# A helical minibinder against a CopG domain-containing protein

The target is a ribbon-helix-helix protein CopG domain-containing protein: MAIKVPKGAGSKLGRTETVSIRLDPRLNYLCELAARSQRRTKSSFIESMLAEQIQTLVINKWREPGYGDPSTFGDAAETLWHVRESQRLVSLALIAPELMTFEEQHVWALIEENGYFWLGRWEKERWKFSTDLGSIVRDRVDECWDDLLAVAVGEKSADVLPKVTEKSGKPEHKRDIDDEIPF

The starting binder is a minibinder of 71 residues: SMTIKERLQVRAEELLQELKDLIAETEEKDEEFFSDAEDIVVKIKNVGELSGDFEPYEEGAKLVKEVKAAQ

Modelled complex:
Amino acid sequence: MAIKVPKGAGSKLGRTETVSIRLDPRLNYLCELAARSQRRTKSSFIESMLAEQIQTLVINKWREPGYGDPSTFGDAAETLWHVRESQRLVSLALIAPELMTFEEQHVWALIEENGYFWLGRWEKERWKFSTDLGSIVRDRVDECWDDLLAVAVGEKSADVLPKVTEKSGKPEHKRDIDDEIPF
Amino acid sequence: SMTIKERLQVRAEELLQELKDLIAETEEKDEEFFSDAEDIVVKIKNVGELSGDFEPYEEGAKLVKEVKAAQ
């Protein structure tokens, strides 16, 4: 056991990721020398420097009332990071929408406009819903993630996405609450 | 000024109070009541997904469970 961590020990996302960057040759050499002075690899040194910068760089959260306090990217990491890409998008859109790419904005627009992804109620045969931060149904975003991506890039019609018209498919009335809380 | 997590905690407590008010204001706990109460509990859970603090969710779910048991 002490010899080798099995492949997949961090599931699919617990391991480090490789990034290729181009550095000015002078900077690259100085990074190597600085890493030697601390008895670490160049990669370890660079990662440490990035981690320090992330702790100090201010994230300019979009200025919705109630969510506009200044924080750093390090402070926001727990709120923004998720193993699943779908959940990362939802959290980003709710906390710092100005940081979304064009493609992410397009996916989010599909989520915002479709009441299937939001808590709501029927009023006069119309599904009424709000898009506030607490009303998102995250499991439904996960369920539809591949289709959301395909629709956003024009590979599929938005018609493949579910509609709220089917009463039997409403998960907000299921028993998960009772099953999730041990008492 | 409050941090993002502090604001999320305030929001979760507001929702928990909304649930308590709904329980207190409703005499007959019918299917519509439980639908509305469970929606509030899901909102509290969603706030917990952002904040990392699920204690308000656990409390809200417990309240609904206790109301169900009293029926």
């Amino acid at each position: 056991m002490a010899i080798k961590v099995p492949k997949g020990a961090g599931s699919k996302l617990g391991r480090t990721e490789t990034v290729s960057i181009r550095l000015d040759p002078r900077l690259n050499y100085l990074c190597e020398l600085a890493a030697r002075s601390q008895r670490r690899t160049k990669s370890s040194f660079i990662e440490s420097m990035l981690a320090e910068q992330i702790q100090t760089l201010v994230i300019n959260k979009w200025r919705e009332p109630g969510y506009g306090d200044p924080s750093t990217f390090g402070d926001a990491a727990e709120t923004l990071w998720h193993v699943r890409e779908s959940q990362r998008l939802v959290s980003l859109a709710l906390i710092a929408p100005e940081l979304m790419t064009f493609e992410e904005q397009h996916v989010w627009a599909l989520i915002e406009e479709n009441g299937y992804f939001w808590l709501g109620r029927w009023e006069k045969e119309r599904w009424k819903f709000s898009t506030d931060l607490g009303s998102i149904v995250r499991d439904r975003v996960d369920e539809c993630w591949d289709d959301l991506l395909a629709v956003a890039v024009g590979e599929k019609s938005a018609d493949v996405l579910p509609k709220v018209t089917e009463k039997s498919g409403k998960p907000e009335h299921k028993r998960d609450i009772d099953d999730e809380i041990p008492f | 000024s409050m941090t993002i997590k502090e604001r999320l905690q305030v929001r979760a407590e507001e929702l928990l109070q909304e649930l308590k008010d709904l329980i207190a204001e409703t005499e007959e706990k019918d299917e519509e009541f439980f639908s509305d109460a469970e929606d509030i509990v899901v909102k509290i859970k969603n706030v917990g997904e952002l904040s990392g603090d699920f204690e308000p969710y656990e409390e809200g779910a417990k309240l609904v469970k206790e109301v169900k048991a009293a029926q």

The site is mostly loop, with a helical patch to one side. The binder's helix 2 runs past target L119 and the loop from L133 to I136, and reaches the patch formed by target T79, S91 and L94. Helix 1 lies by target Y67, S71 and E78, while helix 3 meets the acidic C-terminal tail. Every complex here is a computed model, and every binding outcome is a prediction drawn from those models rather than a measurement.

Each design is made from the best one so far, the incumbent, and compared with it. Edits always refer to binder residues.

## Helix 2 and its neighbours

The K43Y change is predicted to hurt binding. In the incumbent, binder K43 rests against target L119 and G134; with tyrosine there, the binder has no reliable placement. A flexible lysine can lay its methylenes along a loop and keep its charge in water, and a rigid ring may be unable to follow that surface.

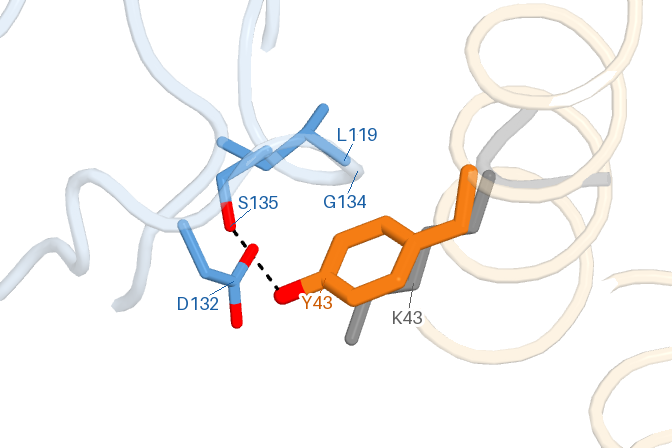
Binder edit K43Y beside target L119, D132, G134 and S135, with the old side chain gray, the new one orange and target residues blue. Dashes in these pictures mark polar contacts in a single prediction; only those that persist from model to model count as bonds in the text.

In mutant L50E+Y57H, predicted binding is diminished. Binder L50 sits among target T79, S91, L94 and L133, with its backbone hydrogen bonded to T79, and binder Y57 hydrogen bonds to target E180. The mutant cannot be docked with confidence. Burying a carboxylate among leucines is the obvious suspect, although the shorter histidine could contribute too.

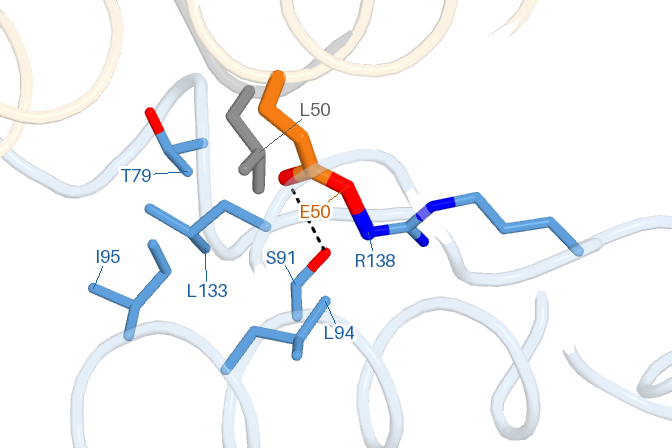
Binder edit L50E among target T79, S91, L94, I95 and L133.

The S35H+V41M variant's affinity is estimated to be lower than the incumbent's. Binder S35 has no regular partner, while V41 leans on target I177. Both replacements add bulk and might crowd the target, but the modelled complex is too uncertain to show a clash or to separate the edits.

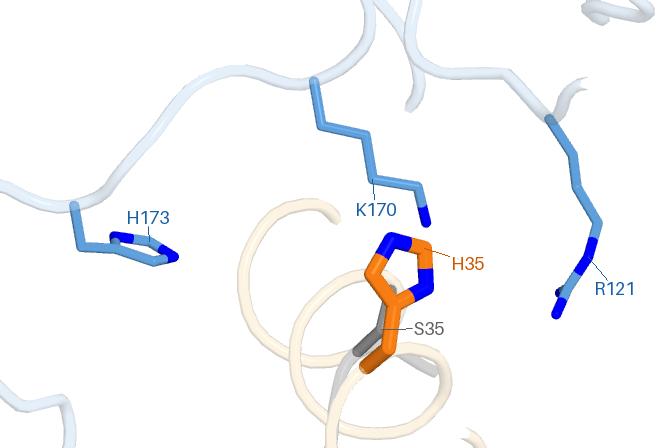
Binder edit S35H with target R121, K170 and H173.

Applied to this binder, R7N+N46W is predicted to be detrimental. Binder R7 lies against target Y67, and N46 hydrogen bonds to the backbone of target G134 and I136. No convincing binding mode emerges after the edits. An amide can both donate to and accept from an exposed main chain, which a bulky indole cannot, so I suspect N46W, though it is not tested alone.

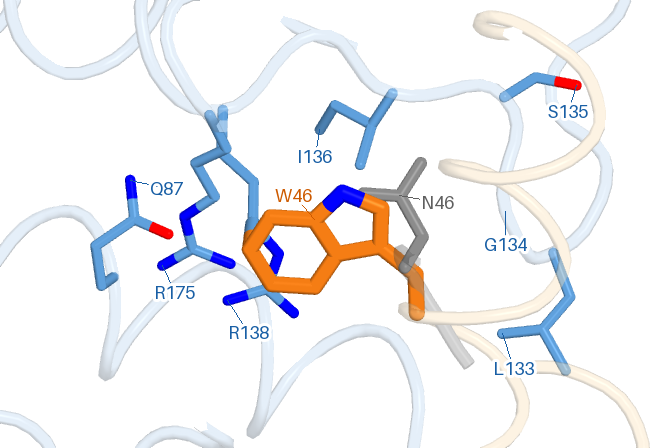
Binder edit N46W by the target loop from L133 to I136, with Q87, R138 and R175.

The K43Q+Y57I variant is expected to bind worse. It replaces the lysine lying on target L119 and G134 and removes the hydroxyl that bonds to target E180. The model leaves the binder's position unresolved, so there are no new contacts to read, and either loss could be responsible. The starting binder remains the incumbent.

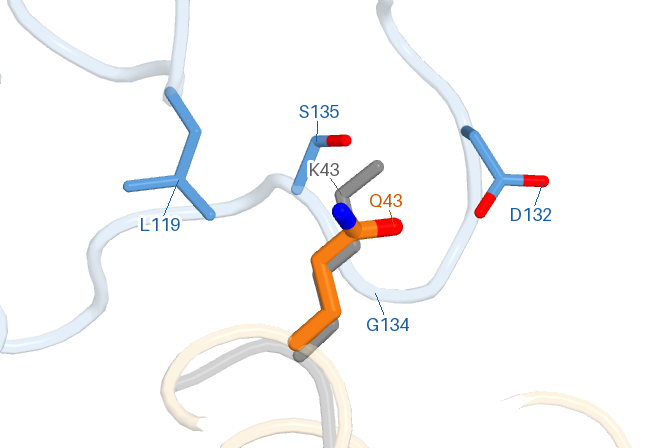
Binder edit K43Q beside target L119, D132, G134 and S135.

## The polar rim and the helical patch

The S35T change is computed to be neutral for binding. Threonine reaches target K170, where serine had no lasting contact, and binder S1 gains a main-chain hydrogen bond with target Y67. Meanwhile binder R7 leaves Y67, and the salt bridge from binder E32 to target R121 opens. The gains and losses may simply cancel, and the edit is not kept.

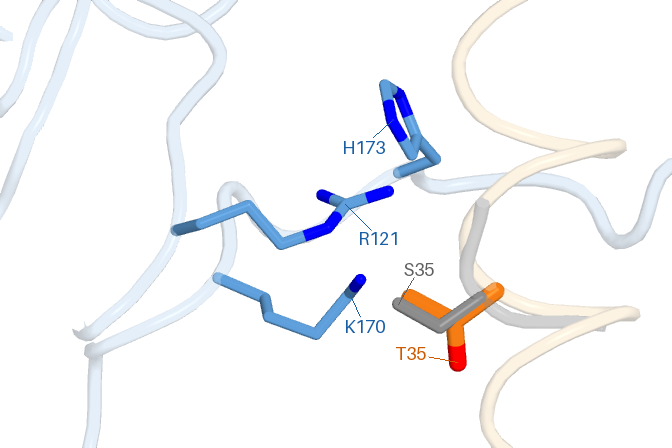
Binder edit S35T with target R121, K170 and H173.

In mutant K62H, modelled binding is preserved. Neither lysine nor histidine at this helix 3 position engages the target consistently, which probably explains the indifference. The incumbent keeps K62.

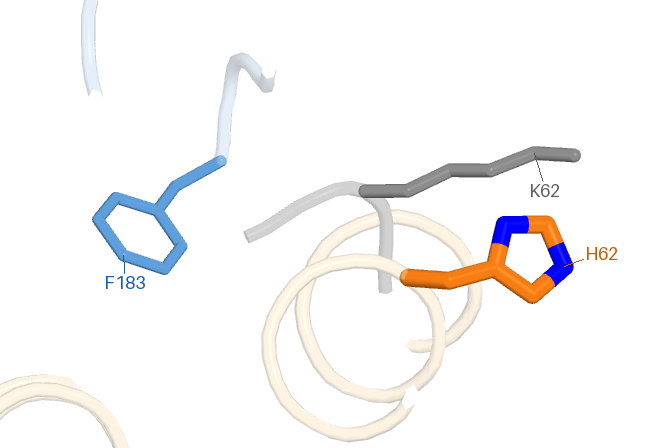
Binder edit K62H with target F183.

The affinity of D36T+K62R is estimated to be close to the incumbent's. The salt bridge from binder D36 to target R121 becomes a hydrogen bond from threonine, and R62 finds no stable partner. Binder E32 also lets go of R121, while binder N46 and E49 lose their packing against target I136 and R138, respectively. The ion pairs with R121 therefore seem to be worth little, as is common where water competes for the charges. Neither edit is carried forward.

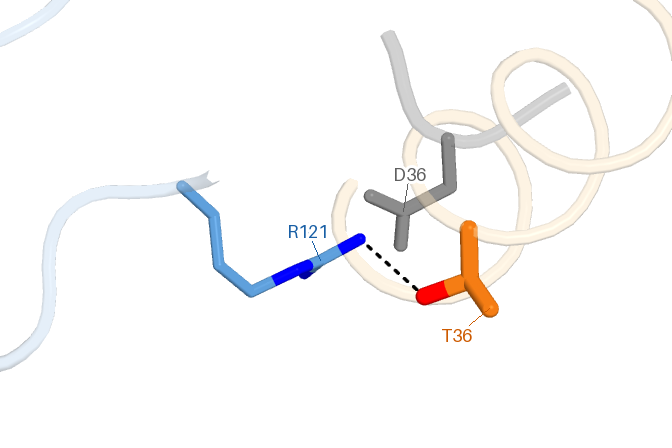
Binder edit D36T next to target R121.

Applied to the incumbent, E32K+L50Y is predicted to be detrimental to binding. E32K turns a partner of target R121 into a like charge, and L50Y puts a larger, polar-tipped ring where leucine fits against target T79, S91, L94 and L133. The resulting complex is poorly defined. Since the E32 salt bridge has already been lost without apparent cost, a poor fit at position 50 is plausible, but repulsion from K32 cannot be excluded.

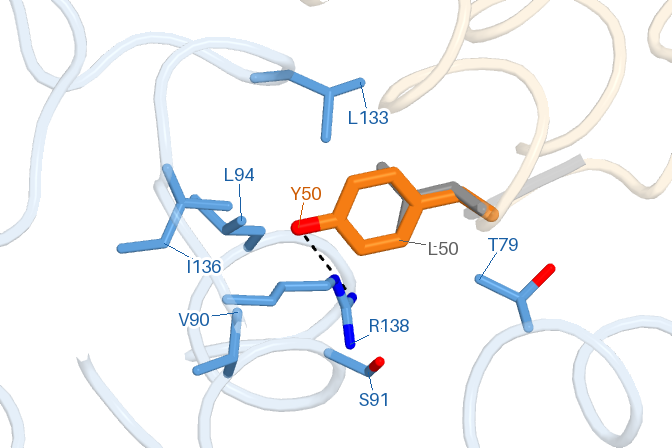
Binder edit L50Y among target T79, V90, S91, L94, L133 and I136.

## The C-terminal tail and the surface around target L119

The K65E change is predicted to help binding. Binder K65 only grazes target D178, I181 and F183, whereas glutamate forms a salt bridge with target R175. The binder shifts on the target, and its R7 and E32 lose their contacts with target Y67 and R121. The benefit could come from the new ion pair, from removing a positive charge near R175, or from the shift itself. K65E is carried forward in the new incumbent.

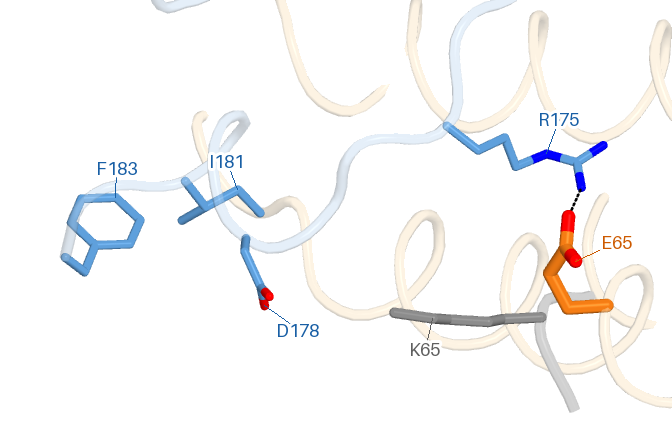
Binder edit K65E with target R175, D178, I181 and F183.

In mutant V42N, predicted binding is greatly diminished. Binder V42 now nestles against target L119 and H173, and with asparagine the model finds no dependable arrangement of the chains. The side chains are similar in size, so polarity is the likely problem: an amide against leucine gives up its water without receiving hydrogen bonds in return.

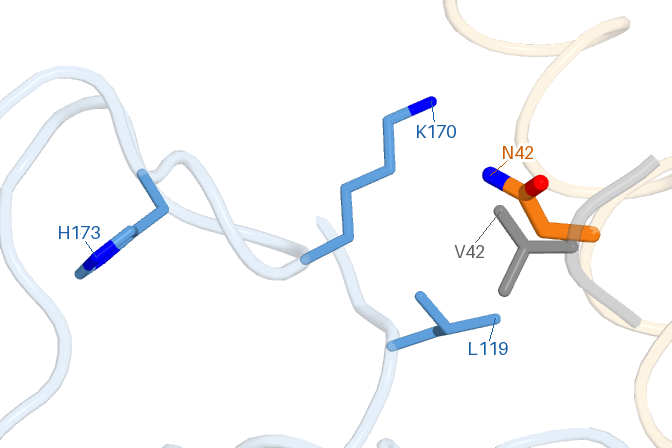
Binder edit V42N beside target L119, K170 and H173.

The R11K+V42Y variant's affinity is estimated to be far higher than the incumbent's. Where valine touched target L119 and H173, tyrosine keeps L119 and extends to target V137 and P171. Binder position 11 shows no persistent contact with either side chain in this comparison. The contacts point toward Y42, whose ring may offer the nonpolar surface that asparagine lacks, and more of it than valine, though R11K is not separated from it. Both edits enter the incumbent.

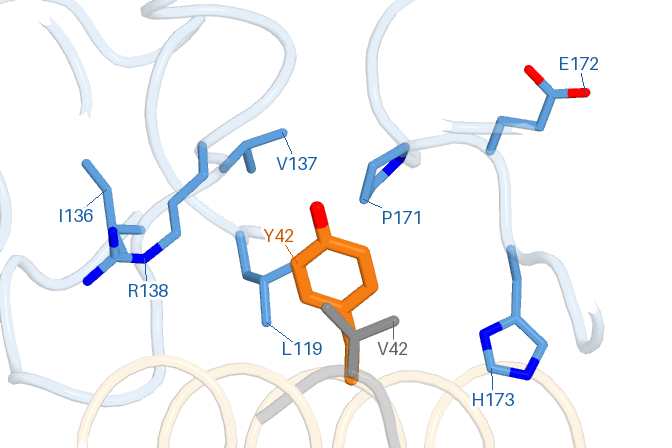
Binder edit V42Y with target L119, V137, P171 and H173.

## Around target L133 and along the flanking helices

The E14R+S51D variant is expected to bind far worse. Binder position 14 has no settled contact before or after, and position 51 only brushes target E78 as either serine or aspartate. The neighbouring binder L50 loses its contact with target I95. An acid near E78 could be repelled and disturb that leucine, but these small changes do not explain so large a drop, and E14R may share the blame.

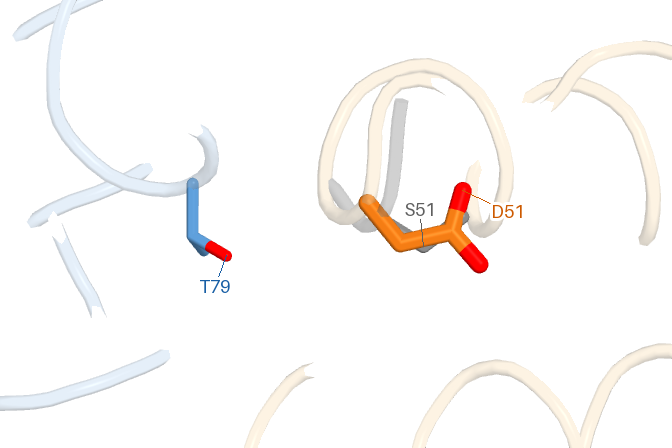
Binder edit S51D near target T79.

The V47M+E66K change helps binding in the model. Binder V47 scarcely reaches target L133, while the longer methionine settles against it, and binder L50 picks up contact with target L94. Position 66 has no consistent partner with either charge. Fuller hydrophobic packing is a reasonable explanation, although a longer-range effect of E66K on the acidic tail is also possible. This design becomes the incumbent.

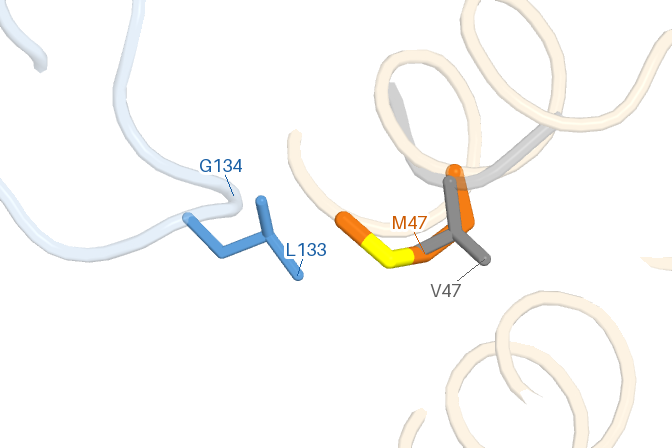
Binder edit V47M beside target L133 and G134.

In mutant R7V+E49T, computed binding is preserved. Valine retains the packing of binder R7 against target W62 and Y67 but gives up its hydrogen bond to the W62 backbone. Threonine lies against target R138, as glutamate did. Binder L50 loses target L94 again, which cautions against crediting that contact for the previous gain. Packing seems sufficient at both edited positions, and the incumbent stands.

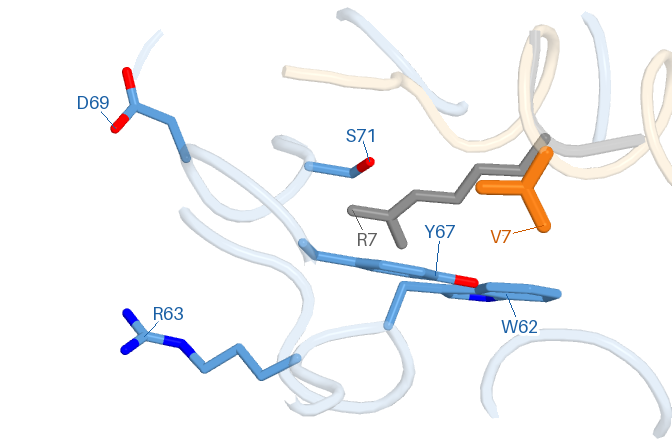
Binder edit R7V with target W62, R63, Y67, D69 and S71.

The D36E+E65L variant's affinity is estimated to be near the incumbent's. Either acid at binder position 36 makes only glancing contact with target R121. In this incumbent E65 no longer holds a steady salt bridge, and leucine just skims target D178. Binder A61 gains contact with target I177, while binder I4 loses target W62 and T79, and R7 loses its packing on W62. The tolerance of leucine suggests that K65E may have owed more to removing lysine than to adding an acid. Neither edit is kept.

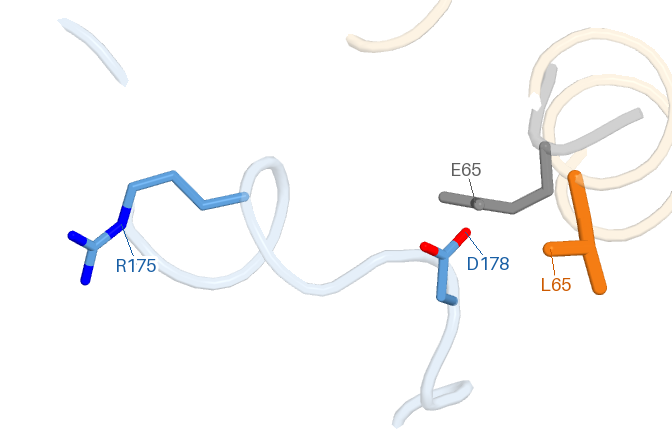
Binder edit E65L with target R175 and D178.

## The whole interface

The best design overall carries R11K+V42Y+V47M+K65E+E66K. It is predicted to bind far better than the starting binder, and its interface is modelled with confidence.

Its sequence is: SMTIKERLQVKAEELLQELKDLIAETEEKDEEFFSDAEDIVYKIKNMGELSGDFEPYEEGAKLVEKVKAAQ

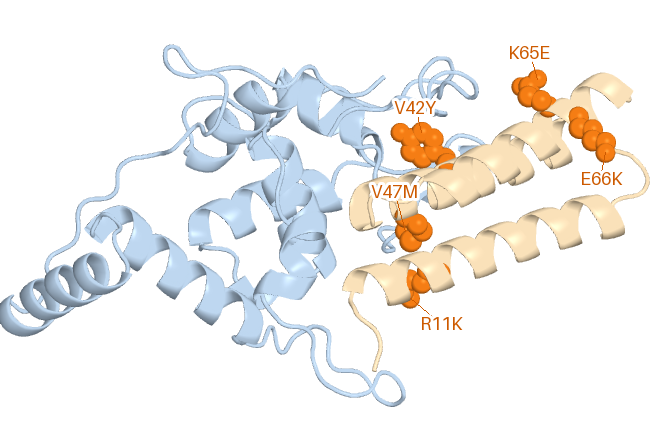
The final complex, with the target pale blue, the binder pale orange and the side chains that differ from the start as orange spheres.

In this complex, binder Y42 touches target L119, V137, P171 and H173. Binder K11, M47 and L50 all meet target L133, so position 11 may be less idle than it first appeared. Toward the tail, binder E38 and Y57 hydrogen bond to target H173, and binder S35 and D39 engage target K170.

The predictions favor an interface carried by helix 2. They favor a large side chain with a nonpolar face, such as tyrosine, at binder position 42, a hydrophobic one long enough to reach target L133 at 47, and leucine at 50 in the helical patch. They also favor keeping lysine at 43, asparagine at 46 for the target's exposed backbone and, more tentatively, tyrosine at 57. Much of this rests on paired edits, with the cleanest evidence coming from K43Y and V42N. At position 65, glutamate is preferred to lysine, and leucine appears acceptable. Positions 7, 36, 49 and 62 tolerate some change, and salt bridges to target R121 look dispensable.

The predictions argue against a small polar residue at 42, a tyrosine ring at 43, a bulky replacement for N46, a charge or a ring at 50, and possibly an acid at 51 near target E78.